# Mutational analysis of an antibody Fv against a DUF4878 domain-containing protein

The target is a DUF4878 domain-containing protein from Bacillales.

Target sequence: MKKLFISFIGLIALLTGCNQGASSEDIANLAYEWEKANFDRDYEQQQKYIYEEGSYEAYKGDEKIDSGLKYGDIRYEIYFDERIERYYIFTDFKNPNGENSVEDNIVLRKKDEEWKVDTSESLDIVRKDISEKFAREACINCK

Starting Fv, numbered sequentially along each of VH and VL: VH: EVQLLESGGDLIQPGGSLRLSCAASGVTINKLQMSWVRQAPGKGLEWVSIILNGIDSIYADSVKGRFTISRDNSKNTLYLQMHSLRAEDTAVYYCARHSKKATMDVWGKGTTVTVSS VL: DIVMTQSPSFLSASVGDRVTITCRASQGIEKVLAWYQQKPGKAPKLLIQATSSLQSGVPSRFSGSGSGTEFTLTISSLQPEDFATYYCQQHFKSRLTFGQGTKVEIK

Modelled complex:
Amino acid sequence: MKKLFISFIGLIALLTGCNQGASSEDIANLAYEWEKANFDRDYEQQQKYIYEEGSYEAYKGDEKIDSGLKYGDIRYEIYFDERIERYYIFTDFKNPNGENSVEDNIVLRKKDEEWKVDTSESLDIVRKDISEKFAREACINCK
Amino acid sequence: EVQLLESGGDLIQPGGSLRLSCAASGVTINKLQMSWVRQAPGKGLEWVSIILNGIDSIYADSVKGRFTISRDNSKNTLYLQMHSLRAEDTAVYYCARHSKKATMDVWGKGTTVTVSS
Amino acid sequence: DIVMTQSPSFLSASVGDRVTITCRASQGIEKVLAWYQQKPGKAPKLLIQATSSLQSGVPSRFSGSGSGTEFTLTISSLQPEDFATYYCQQHFKSRLTFGQGTKVEIK
């Protein structure tokens, strides 16, 4: 499953002179881990992903749950803003803890060579605006 | 400036239904934590429900199964759908926005629900 | 759920008095406690978050202290506008709970 695309990705990276490690699948995995931490009510895990300390407060005393959210349950639309080095991810999935659909926005920003969730910028982006301004870098689990 | 305005409170008979609205201005609510808090006449504050970052809903046991918190992002409005109303549900209902520290730093003025025969 | 118990429920005091209100949690909540002020016919107003951090515009005569299960709101010199009901609230868990309230009345 994951092994089947290594040769194509490697060839493209060599031809373009890219880059090390920020594949679309890596970015989607990071978005998944962030969403999983949220739906599991896992304060400690959430804090590992935030760009700015104190920018996202989950209830520290909540008991963690196992939401059952899986990587394959989520549709990921990924955009990259090369000028300011931002990933914009739009996720669509069924709420694992309820009956509603979820549409979420995630901005990743680089800190100390790691991609982190900028929770403030995540509030500000709108899918229509991003999709009209940038070419979609990837769509994972999109059909 | 962030403002919250509740509406939809009314006089209603036991067993009836109401939908409360909380219109927000000065902020987009689609990912905010927001709560409903009620206060019966002469009583203290009682938390009713919270929507966590627009993702998950939690209810006080006294209303679970009868009340539903929701929002409409296109109208920037939070709702509390109430069914099977009881005399004990008589209260002023406030909506509130949570800060990043999880405290309720912006409150509406409240809307009054009276459940009486 | 975490039960919050305030003491006293009612307090009669004069302008200029030092007023102390106590809040006890049924389990440890670290410093994750807020205080609200409510005047008759008005919505509650957040005074203090994280036990001791005053909200912008709150007079310095208000202070908070405590940790774990025992917390205190202090008004160092009571003013006429401070006659109100005060509520503590834990925000350590998402199932939020308030104390029963302390009504501060003029003596």
């Amino acid at each position: 499953m994951k092994k089947l695309f290594i040769s194509f990705i490697g060839l493209i990276a060599l031809l373009t002179g890219c880059n090390q490690g920020a594949s679309s699948e890596d970015i989607a995995n990071l978005a998944y881990e962030w969403e999983k931490a949220n739906f599991d009510r896992d304060y400690e895990q959430q804090q590992k992903y935030i760009y700015e300390e104190g920018s996202y407060e989950a209830y520290k005393g909540d008991e963690k749950i196992d939401s059952g959210l899986k990587y394959g349950d989520i549709r990921y639309e990924i955009y990259f803003d090369e000028r300011i080095e931002r990933y914009y991810i739009f996720t669509d999935f069924k709420n694992p803890n309820g009956e509603n659909s979820v549409e979420d926005n995630i901005v990743l920003r680089k800190k100390d060579e790691e991609w982190k969730v900028d929770t403030s910028e995540s509030l500000d982006i709108v899918r229509k605006d991003i999709s009209e301004k940038f070419a979609r870098e990837a769509c994972i689990n999109c059909k | 400036e962030v403002q919250l305005l509740e509406s939809g409170g009314d006089l209603i008979q036991p067993g009836g239904s109401l939908r409360l609205s909380c219109a927000a201005s000065g902020v987009t609510i689609n990912k905010l934590q927001m709560s409903w808090v009620r206060q019966a006449p002469g009583k203290g504050l009682e938390w009713v429900s919270i929507i966590l970052n627009g993702i998950d809903s939690i209810y006080a046991d006294s209303v679970k199964g009868r009340f539903t918190i929701s929002r409409d992002n296109s109208k920037n409005t939070l709702y509390l759908q109430m069914h099977s109303l009881r005399a004990e549900d008589t209260a002023v209902y406030y909506c509130a926005r949570h800060s990043k520290k999880a405290t309720m730093d912006v409150w509406g003025k409240g809307t009054t629900v009276t459940v009486s025969s | 759920d975490i039960v919050m118990t305030q003491s006293p429920s009612f307090l009669s005091a004069s302008v200029g008095d030092r007023v102390t209100i106590t809040c006890r949690a049924s389990q440890g909540i670290e410093k994750v406690l807020a205080w609200y002020q409510q005047k008759p016919g008005k919505a509650p107003k957040l005074l203090i978050q994280a036990t001791s951090s005053l909200q912008s515009g709150v007079p310095s005569r208000f202070s908070g202290s405590g940790s774990g299960t025992e917390f205190t709101l202090t008004i160092s010199s009571l003013q006429p506008e401070d006659f109100a009901t005060y509520y503590c609230q834990q925000h350590f868990k998402s199932r939020l709970t308030f104390g029963q309230g302390t009504k501060v009345e003029i003596k």

All structures and binding outcomes described here are computed predictions, not experimental measurements.

## 1. VH G54N

VH Gly54, in CDR-H2, has no stable contact with the target. In this model, G54N appears to improve binding. Asn54 rests against target Asn38 and Phe39, and VH Asp56 gains a hydrogen bond to target Asn95. These gains probably outweigh the packing lost by VH Ile50, Leu52 and Ile55. This mutant becomes the template.

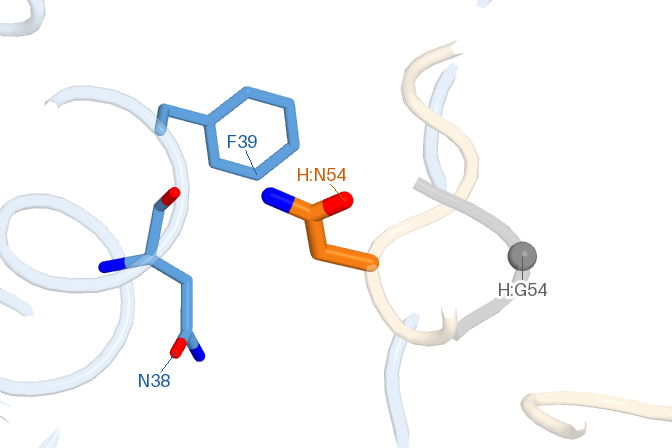
VH G54N near target Asn38 and Phe39, with the old residue gray, the new one orange and target residues blue. Each close-up shows one of several predicted models, with close polar atoms joined by dashes; a bond that most other predictions lack is treated as absent in the text.

## 2. VL S94T

VL Ser94, in CDR-L3, touches target Tyr59 and hydrogen-bonds to target Asp62 through both backbone and side chain. S94T is predicted to weaken affinity greatly. Thr94 keeps these interactions and adds packing against Asp62, while VH Asn53 loses its packing with target Tyr56. The contacts do not explain so large a penalty.

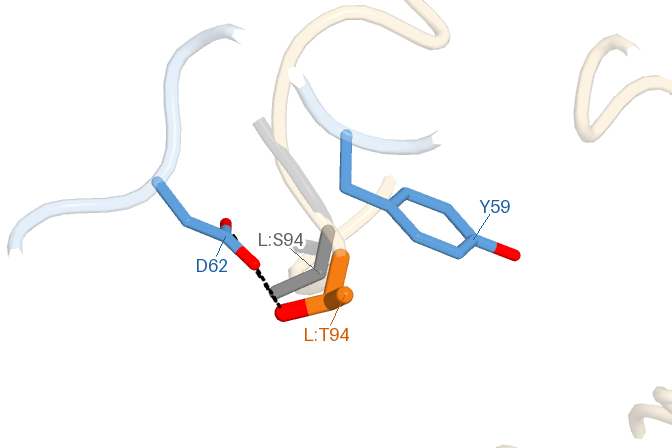
VL S94T beside target Tyr59 and Asp62.

## 3. VH K31F/VL K93H

VH Lys31, in CDR-H1, grazes target Asp104, Asn105 and Leu123, while VL Lys93 contacts target Gly61. With K31F/K93H, the modelled complex seems more loosely bound. Phe31 meets Leu123, and His93 adds a hydrogen bond to the Gly61 backbone. Neither contact accounts for the decline, and the two mutations' effects cannot be separated.

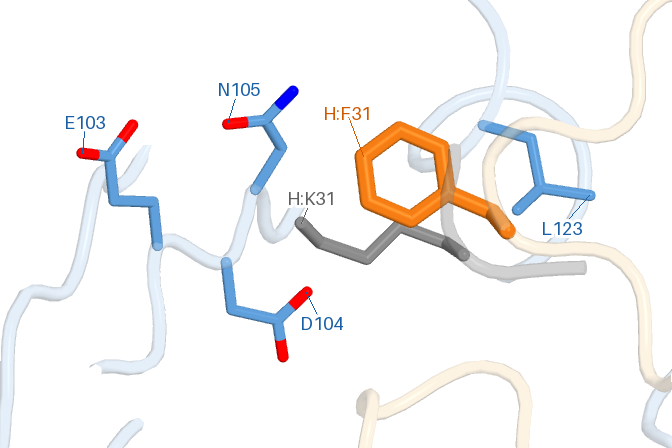
VH K31F near target Asp104, Asn105 and Leu123.

## 4. VH I58Y

VH Ile58, in CDR-H2, lies against target Arg41. In this model, I58Y appears to leave the Fv worse at binding. Tyr58 adds a hydrogen bond to Arg41, but VH Asp56 loses its bond to target Asn95 and its packing with target Asn97. In this template, the larger ring may unsettle neighbouring interactions.

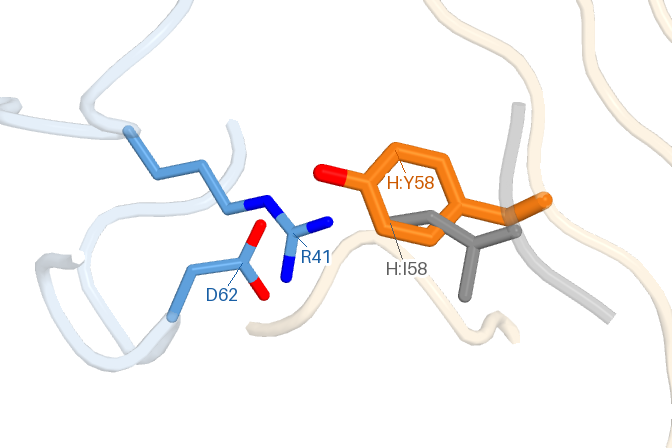
VH I58Y beside target Arg41 and Asp62.

## 5. VH K31R/VH D56T/VL K93V

VH Asp56 forms a salt bridge with target Arg41, hydrogen-bonds to target Asn95 and Asn97, and touches target Phe39. VH Lys31 skims the surface around target Asp104, and VL Lys93 meets target Gly61. K31R/D56T/K93V is predicted to reduce affinity sharply. The pose shifts: Arg31 forms a salt bridge with Asp104 and Val93 still touches Gly61, but Thr56 makes no lasting contact. Loss of the aspartate's polar network is a likely cause, though it is not isolated.

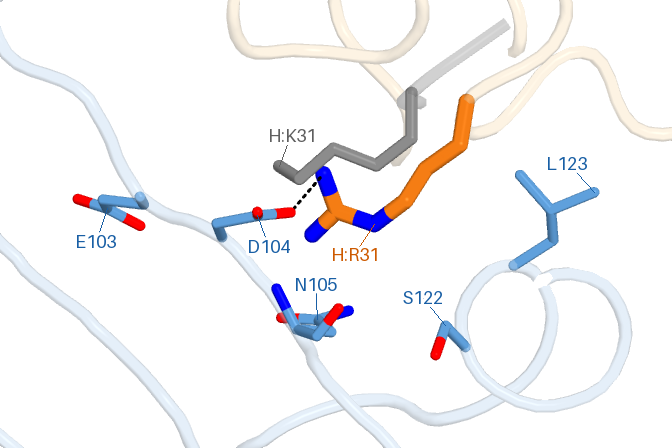
VH K31R near target Asp104, Asn105 and Leu123.

## 6. VH D56N/VL F92L

VH Asp56 pairs with target Arg41, while VL Phe92, in CDR-L3, holds target Lys60 and Gly61 through packing and backbone hydrogen bonds. With D56N/F92L, the computed complex seems far more loosely bound. Leu92 preserves its predecessor's contacts, whereas Asn56 touches only target Phe39. Asparagine is similar in size to aspartate, suggesting that the missing charge matters, although F92L may contribute.

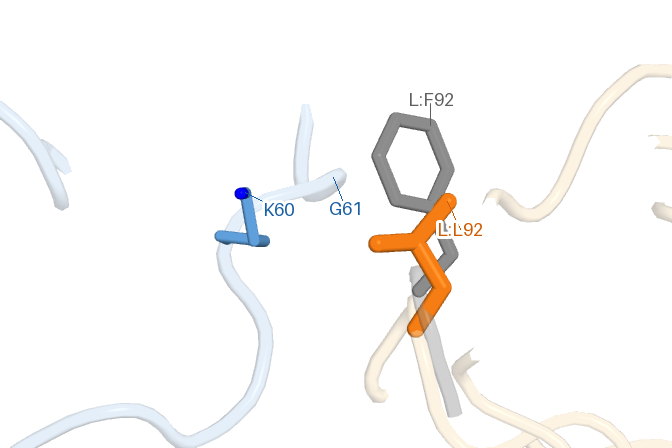
VL F92L beside target Lys60 and Gly61.

## 7. VH I55F

VH Ile55, in CDR-H2, contacts Val102 on a target strand. In this model, I55F appears to leave binding no better or worse. Phe55 stays against Val102 and its backbone hydrogen-bonds to target Asn95 and Asn100, but VH Asn54 loses contact with target Asn38. These changes may cancel out, and the template keeps Ile55.

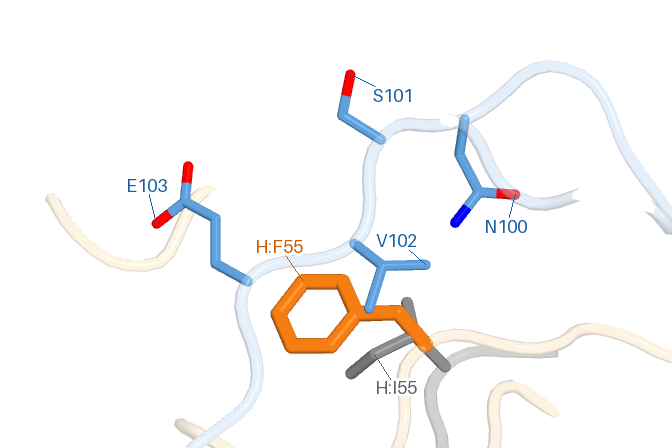
VH I55F along target Asn100 to Glu103.

## 8. VH K100R/VL L96F

VH Lys100, in CDR-H3, hydrogen-bonds to target Ser120 and pairs backbones with target Glu57, while VL Leu96 brushes target Tyr59. K100R/L96F lowers the predicted affinity. Arg100 loses both bonds and makes only glancing contacts, and Phe96 finds no stable partner. Either larger side chain may fit poorly.

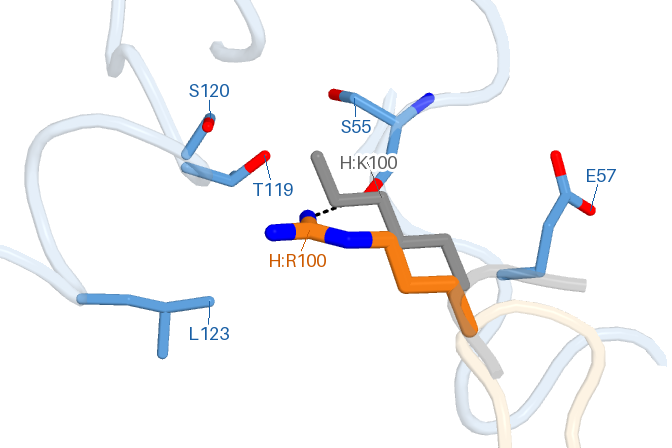
VH K100R near target Ser55, Glu57 and Ser120.

## 9. VH I55F/S57I/I58Y

VH Ile55 and Ile58 touch target Val102 and Arg41, respectively, while VH Ser57 has no consistent contact. With I55F/S57I/I58Y, the modelled complex seems more tightly bound. Phe55 spans target Val102 and Glu103, and its backbone bonds to target Asn100, against which Ile57 now packs. Tyr58 hydrogen-bonds to target Arg41 and Asp62. Since I55F alone is neutral and I58Y alone unfavorable, the gain may come from Ile57 or from cooperation within the loop. All three mutations enter the template.

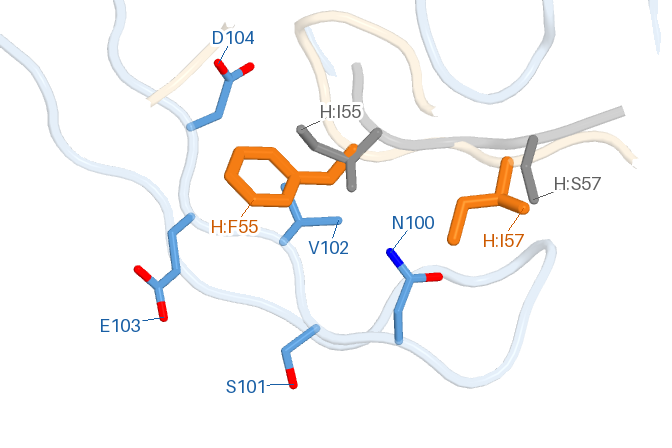
VH I55F/S57I along target Asn100 to Asp104.

## 10. VH K100L

VH Lys100 now hydrogen-bonds to target Ser120 and lies against target Leu123. In this model, K100L appears to impair binding. Leu100 packs with target Tyr56, Thr119 and Leu123, but the Ser120 bond disappears, as does that between VH Asp56 and target Asn95. Added nonpolar contact apparently does not replace these polar interactions.

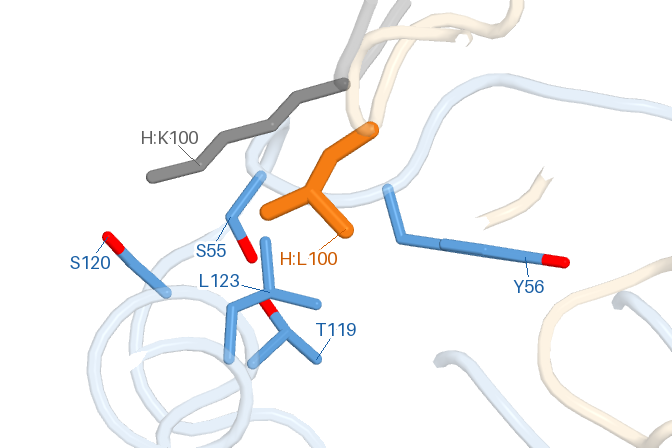
VH K100L among target Tyr56, Thr119, Ser120 and Leu123.

## 11. VH H98I

VH His98, in CDR-H3, makes only marginal contact with target Tyr59. H98I leaves predicted affinity essentially as is. Ile98 is equally peripheral, which may explain why the change in polarity is tolerated. The template retains His98.

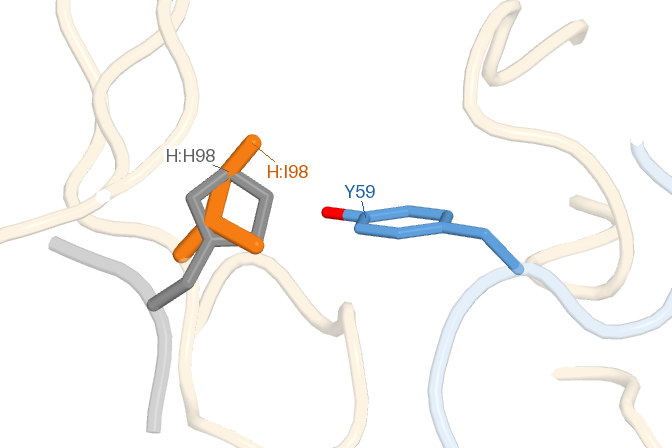
VH H98I near target Tyr59.

## 12. VL F92L

VL Phe92 sits against target Lys60 and Gly61 and bonds to their backbone. With F92L alone, the computed complex seems more loosely bound. Leu92 keeps the same partners and bonds, so no lost contact explains the result. A broad aromatic ring may cover this target loop better than a branched side chain.

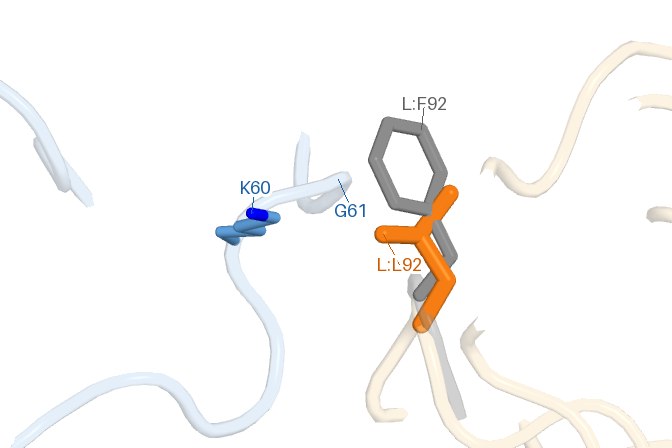
VL F92L against target Lys60 and Gly61.

## 13. VH F55I

VH Phe55 covers target Val102 and Glu103, with a backbone hydrogen bond to target Asn100. In this model, the reversion F55I appears to make binding much worse. Ile55 retains only Val102, VH Ile57 parts from Asn100, and VH Asp56 loses its bond to target Asn95. Phenylalanine, neutral when introduced alone, thus seems to support the loop once Ile57 and Tyr58 are present.

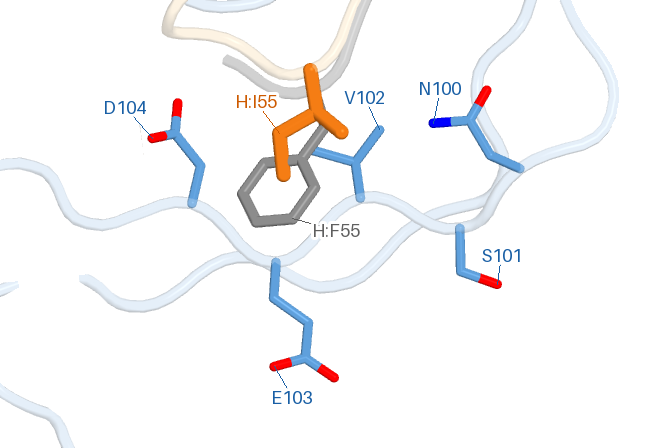
VH F55I along target Asn100 to Asp104.

## 14. VH K31L/VH I57V/VL F92L

In this template, VH Lys31 forms a salt bridge with target Asp104, VH Ile57 touches target Asn100, and VL Phe92 engages target Lys60 and Gly61. K31L/I57V/F92L is expected to leave affinity about the same. Leu31 merely grazes target Leu123, Val57 trades Asn100 for a backbone bond to target Arg41, and Leu92 keeps the existing contacts. VH His98 also gains a hydrogen bond to target Tyr59. The VH changes may together offset the cost of F92L, but the mutant is not carried forward.

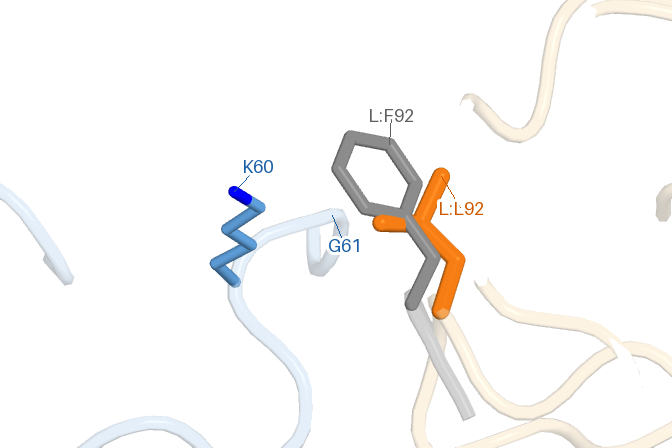
VL F92L next to target Lys60 and Gly61.

## 15. VH K100M

VH Lys100 bonds to target Ser120 and contacts target Leu123. With K100M, the modelled complex seems much more loosely bound. Like leucine, methionine meets target Tyr56, Thr119 and Leu123 but forfeits the Ser120 bond. VH Asp56 again loses its bond to target Asn95, and VH Gln33 loses packing with target Tyr59. Methionine approximates lysine's shape, so the missing amino group is probably important.

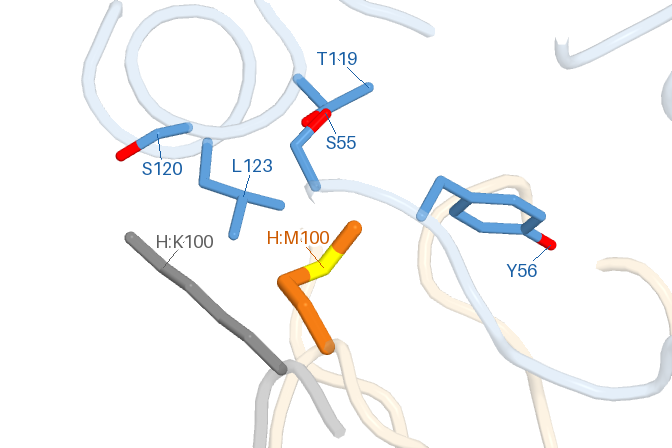
VH K100M among target Tyr56, Thr119, Ser120 and Leu123.

## 16. VL F92Y/K93N

VL Phe92 engages target Lys60 and Gly61, and VL Lys93 touches the same glycine. In this model, F92Y/K93N appears to leave the Fv better at binding. Tyr92 preserves the packing and backbone bonds, Asn93 additionally reaches target Asp62, and VH Asp56 regains packing with target Asn97. Keeping a ring while extending contact along the loop may explain the gain, though neither mutation is tested alone. Both enter the template.

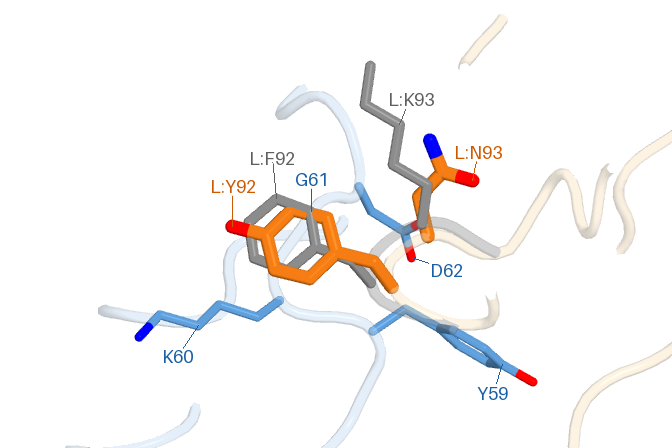
VL F92Y/K93N along target Tyr59 to Asp62.

## Final design and target preferences

Mutant 16 is the best design, with predicted binding far stronger than that of the starting Fv and a confidently modelled interface. It carries VH G54N/I55F/S57I/I58Y and VL F92Y/K93N.

Final Fv: VH: EVQLLESGGDLIQPGGSLRLSCAASGVTINKLQMSWVRQAPGKGLEWVSIILNNFDIYYADSVKGRFTISRDNSKNTLYLQMHSLRAEDTAVYYCARHSKKATMDVWGKGTTVTVSS VL: DIVMTQSPSFLSASVGDRVTITCRASQGIEKVLAWYQQKPGKAPKLLIQATSSLQSGVPSRFSGSGSGTEFTLTISSLQPEDFATYYCQQHYNSRLTFGQGTKVEIK

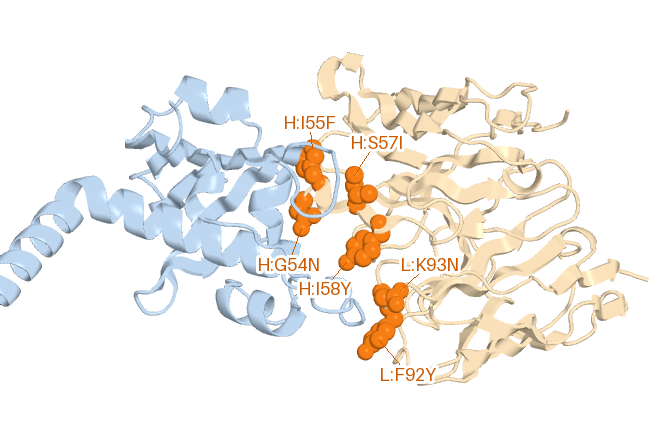
The final complex, with the target pale blue, the Fv pale orange and side chains that differ from the start as orange spheres.

The predictions favor a CDR-H2 built around an acidic VH Asp56, which engages target Arg41, Asn95 and Asn97. Every mutant that loses its Asn95 bond fares worse. Around it, they favor Asn at VH 54 against target Phe39, and the combination of aromatic VH Phe55, aliphatic Ile57 and hydrogen-bonding Tyr58, whose value the single mutations do not reveal.

Along the target loop from Tyr59 to Asp62, the favored CDR-L3 has an aromatic residue at VL 92, best as Tyr paired with Asn93, and a small Ser at VL 94. VH Gln33 and VL Glu30, neither of which is varied, add polar contacts to target Tyr59 and Lys60, respectively. Lysine is preferred at VH 100, although it is not among the final model's main contacts, whereas VH 98 tolerates isoleucine.

The predictions argue against neutralizing VH Asp56, placing Leu or Met at VH 100, enlarging VL Ser94 to Thr, introducing VL Leu92 alone, or removing the VH Phe55 ring from the remodelled loop.